Side-chain substitutions in a minibinder for sigma-70

The site on RNA polymerase subunit sigma-70 from Eubacteriales posed a problem of polar recognition. Its largely helical surface was rich in arginine and lysine, with few hydrophobic side chains, so a binder had to compensate for the water it displaced from charged groups.

Target sequence: MTREQLENYHDIIVRLKDLKTTIVTDSVKGSLDEYPYINHSVTLHGVRRDEKARQEVKLLEQEKDAIDGFIDGIEDVRVRNILDWKYRKGFGWNEIAAHSGRSISAEKEYSRRFFKRNLQK

Starting minibinder, 85 residues: SREEFREKAASLLAQLATAERSGASEAEIDELWRQLDDAFAAQGLQDDSFWDRLFDAPGDGLDLLRNIARVLNEAGYDVYVPELQ

All structures and effects on binding were computational predictions, not measurements. Each candidate was compared with the reference, the best design up to that point, beginning with the starting sequence. Substitutions always refer to the binder.

1. F55Y, in helix 3, was predicted to be deleterious. It added a hydroxyl to a hydrophobic ring, but neither this candidate nor the starting design could be placed reliably on the target, so contacts offered no explanation.

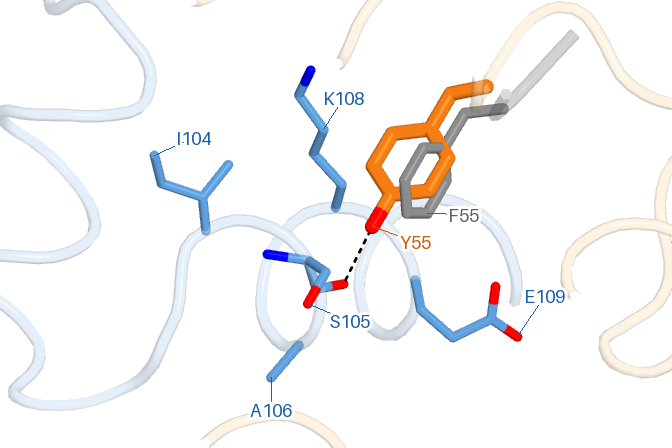
F55Y near target I104, S105, K108 and E109, with the old side chain gray, the new one orange and target residues blue. These views use one predicted model apiece and draw its polar contacts as dashes; the text counts only contacts that most of the models share.

2. With I29T+D30P+D37Y, computed binding went down. All three lay in helix 2, and the binding mode remained uncertain. Proline may have disturbed the helix, though its effect could not be separated from the others.

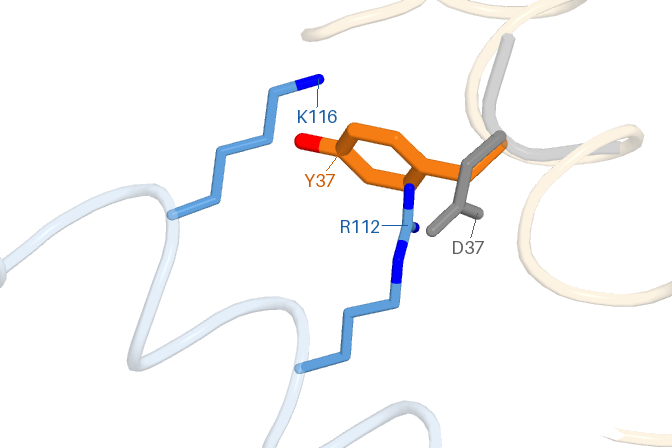
D37Y near target R112 and K116, with the old binder laid onto the new pose.

3. P58E+G61S was expected to help, and became the reference. The binder now took a defined position, in which S61 in helix 4 hydrogen-bonded to target E109, while E58 in the preceding loop only grazed target R112 and K116. The new hydroxyl, the removal of a rigid proline, or both could have been responsible.

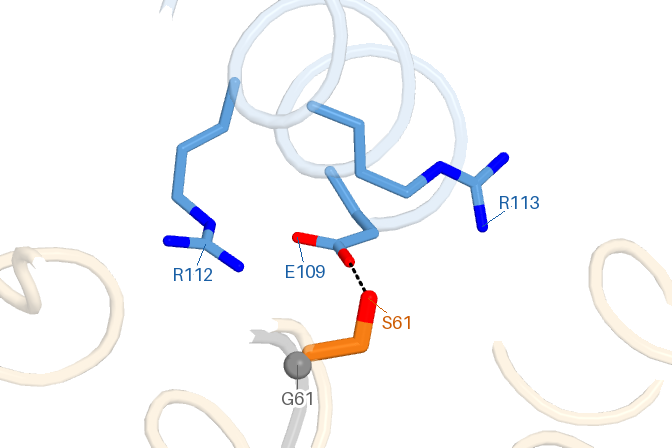
G61S with target E109, R112 and R113.

4. L64H was expected to be a much weaker binder. In helix 4, leucine had rested against target E109 and R112; with histidine, the complex was no longer well defined. A rigid ring may have fitted poorly beside these long, charged side chains.

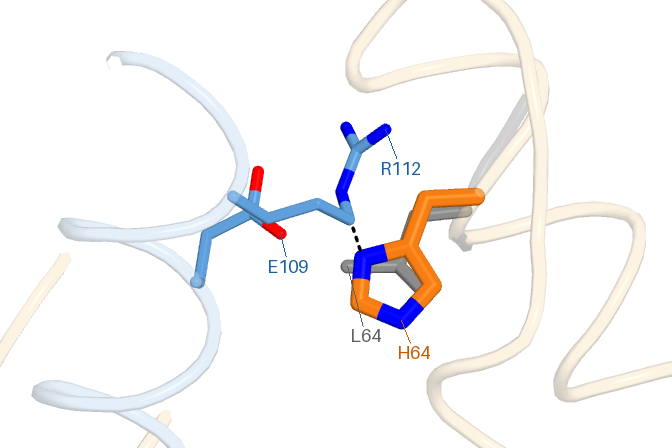
L64H beside target E109 and R112.

5. D30E+W33Y+D37Q sent computed binding sharply down. Along helix 2, D30 had formed salt bridges with target R78 and R102, W33 had covered target S105, A106 and E109, and D37 had hydrogen-bonded to the target's S103–S105 stretch. The candidate had no reliable placement. Longer side chains at 30 and 37 may have misaligned the polar contacts, but no substitution was tested alone.

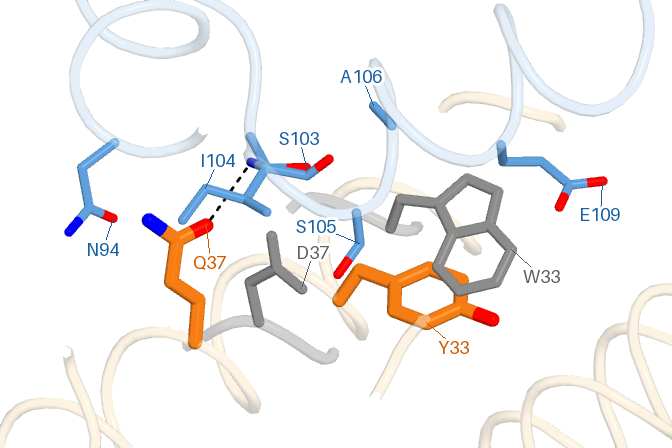
D37Q and W33Y with target S103, I104, S105, A106 and E109.

6. E26A+D30R was predicted to be strongly deleterious. Alanine removed the helix 2 carboxylate that had hydrogen-bonded to target Y110, while arginine put a positive charge where D30 had paired with target R78 and R102. Repulsion was a plausible reason why the binder no longer settled on the site.

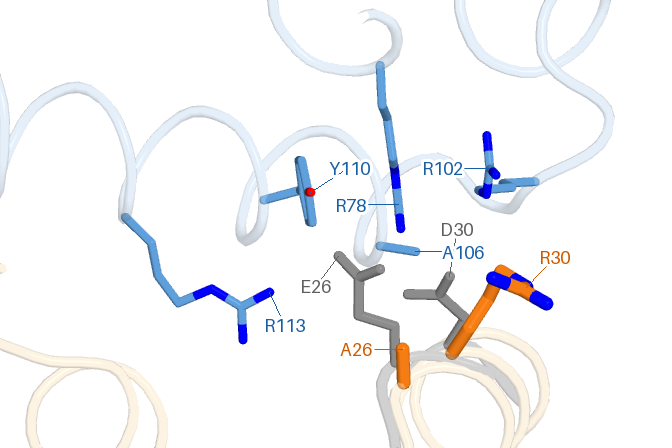
D30R and E26A laid onto the earlier design's pose, with target R78, R102 and Y110.

7. W51D+A57Y+D60W was expected to hurt. W51 in helix 3 had touched target S105, and loop residues A57 and D60 had hydrogen-bonded to target R112 through their backbones. The candidate's position was uncertain. Bulky rings might have reshaped the loop, or aspartate might have offered too little nonpolar surface at 51.

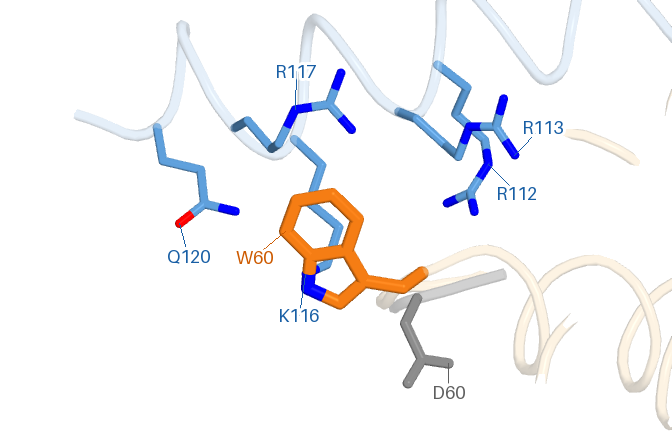
D60W laid onto the earlier design's pose, near target R112, R113 and K116.

8. For E20L+D30E+L64F, computed binding fell steeply, and no dependable arrangement emerged. E20 in helix 1 had sat near the like charge of target E109, but had also formed a salt bridge with target R113, which leucine could not do. The candidate also repeated D30E and put another ring at 64, so the cause stayed unresolved.

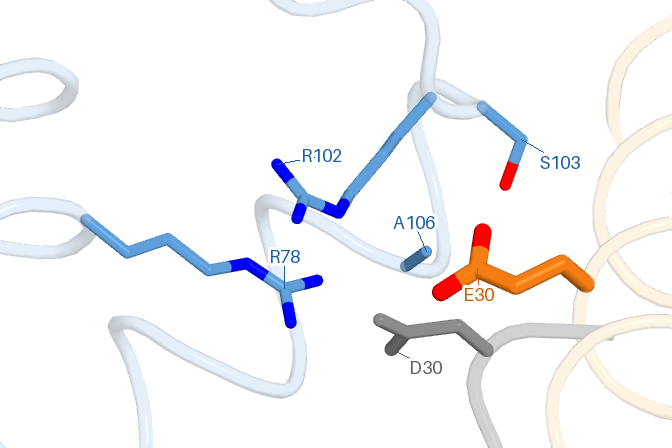
D30E with target R78, R102, S103 and A106.

9. W51F was predicted to be strongly beneficial and was carried forward. Tryptophan had lain against target S105, whereas phenylalanine met the hydrophobic target residue I104. Salt bridges also appeared between binder E26 and target R78, and between binder D52 and target K108. The smaller, wholly nonpolar ring probably let the helices seat better.

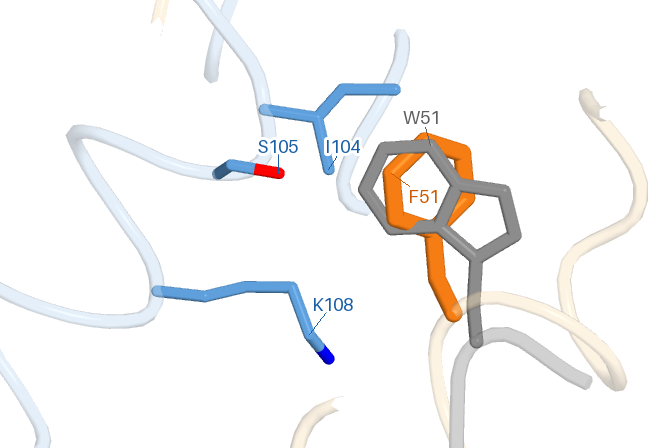
W51F with target I104, S105 and K108.

10. D37L+D60Y was expected to hurt badly. D37 had hydrogen-bonded to target S103 and S105 and to the backbone of target I104 and S105, a role that leucine's side chain could not fill. That loss may explain why the binding mode became unclear, although tyrosine could also have disturbed the loop's backbone bond to target R112.

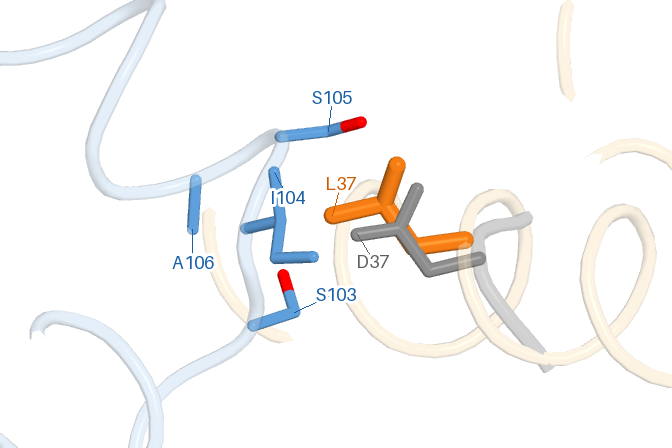
D37L laid onto the earlier design's pose, with target S103, I104 and S105.

11. E26H+S61Q+L64W gave a far weaker predicted binder. H26 still touched target Y110 but lacked glutamate's hydrogen bond to it and the salt bridge to target R78. Q61 leaned on target E109 and R113 without serine's hydrogen bond, and W64 spread across target K108, E109 and R112. Elsewhere, binder F55 lost contact with target E109, and binder D60 its backbone bond to target R112. Added bulk apparently did not repay the lost polar interactions.

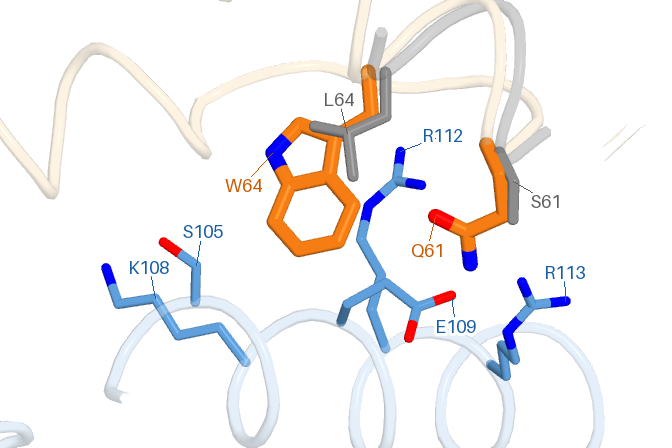
L64W and S61Q with target K108, E109, R112 and R113.

12. With F51L+F55Y, computed binding dropped substantially. F51 had contacted target I104, and F55 had lain across target S105, K108 and E109; the candidate could not be positioned with confidence. F55Y had also been unfavorable alone, suggesting that the hydroxyl was poorly accommodated, though losing the ring at 51 may have contributed.

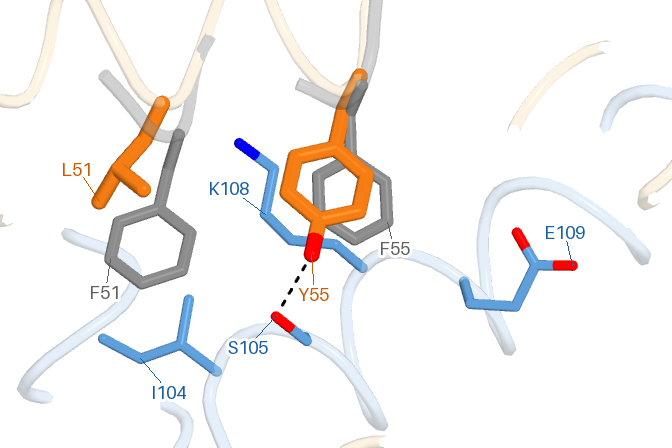
F55Y and F51L with target I104, S105, K108 and E109.

13. E26W+F51T+E58W was predicted to be deleterious. W26 traded polar bonds for packing against target Y110 and R113, and W58 reached target K121. T51, however, lost target I104 and only brushed target K108, whose salt bridge to binder D52 disappeared. Looser contact along helix 3 may have outweighed anything the tryptophans added.

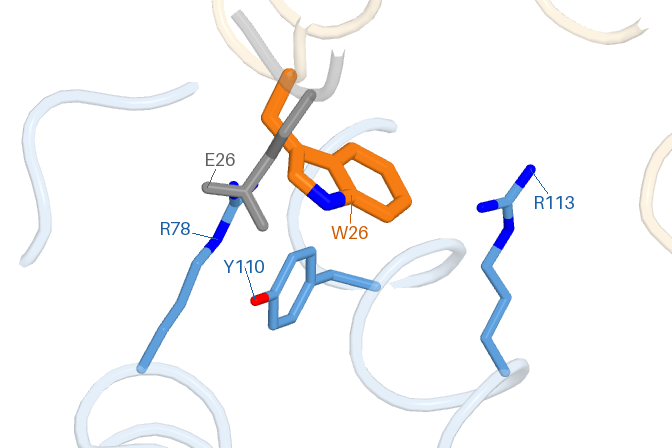
E26W with target R78, Y110 and R113.

14. F51R+F55V+A57R was expected to bind much more weakly, and its placement was unreliable. It removed the helix 3 rings that had covered target I104, S105, K108 and E109, and put arginine where A57 had lightly touched target R112. Lost packing and extra positive charge facing a basic surface were both plausible causes.

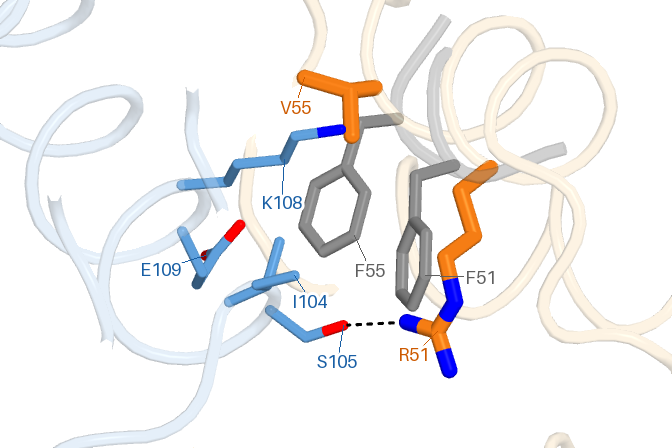
F55V and F51R with target I104, S105, K108 and E109.

15. With E26F+W33Y+L64N, computed binding went up, and this candidate became the reference. F26 gave up the salt bridge to target R78 and the hydrogen bond to target Y110, lying instead against Y110 and target R113. Y33 kept tryptophan's partners. N64 retained leucine's contact with target R112 and added hydrogen bonds to it and to target E109. A compact amide seemed better suited to this charged pair than the rings tried earlier, though its contribution was not isolated.

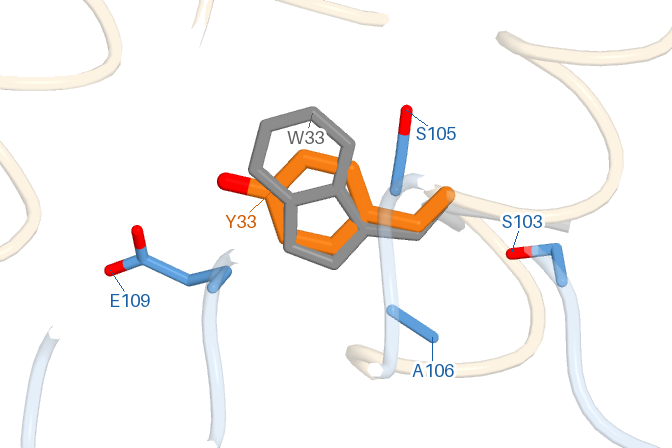
W33Y with target S103, S105, A106 and E109.

16. Y33S+G59E was predicted to be highly deleterious and left the complex poorly defined. Serine was probably too small to replace a ring spanning target S105, A106 and E109. G59 had hydrogen-bonded to target R112 through its backbone, possibly in a loop conformation that glutamate could not readily adopt.

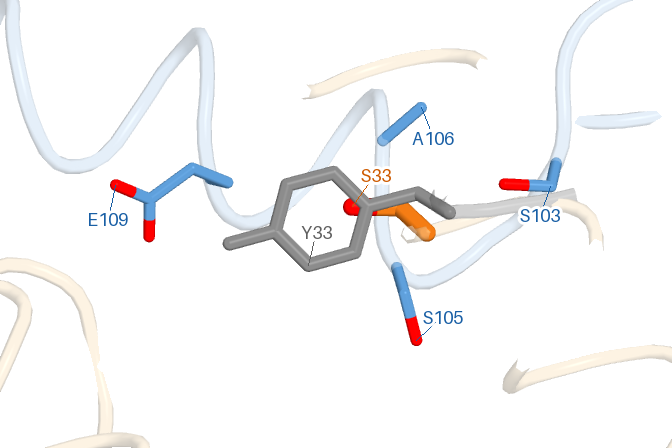
Y33S with target S103, S105, A106 and E109.

The best design overall was candidate 15, which carried E26F+W33Y+W51F+P58E+G61S+L64N. It had a confidently modelled interface and was expected to be a far stronger binder than the starting design.

Final sequence: SREEFREKAASLLAQLATAERSGASFAEIDELYRQLDDAFAAQGLQDDSFFDRLFDAEGDSLDNLRNIARVLNEAGYDVYVPELQ

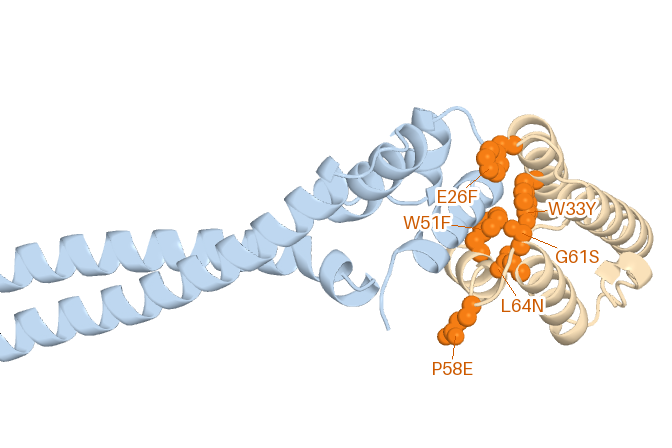
The whole final complex, with the target pale blue, the binder pale orange and side chains that differ from the start as orange spheres.

The predictions favored a binder that met this target with well-placed carboxylates and medium-sized aromatic rings. Binder D30 paired with target R78 and R102, D52 with target K108, and E20 with target R113, while D37 hydrogen-bonded to target I104 and S105. Phenylalanine at 51, against target I104 and K108, had the clearest individual support. Binder Y33 and F55 covered the surface around target S105 and E109, and F26 lay on target Y110 and R113. Small polar residues at 61 and 64 supplied hydrogen bonds to target E109 and nearby arginines, and the backbone of the binder's 57–60 loop held target R112.

The predictions disfavored rings at 64 and tyrosine at 55. On the less direct evidence of combined substitutions, they also argued against replacing the aspartates at 30 and 37, removing the rings at 33, 51 or 55, putting bulky residues in the loop, and adding arginine opposite this already basic surface.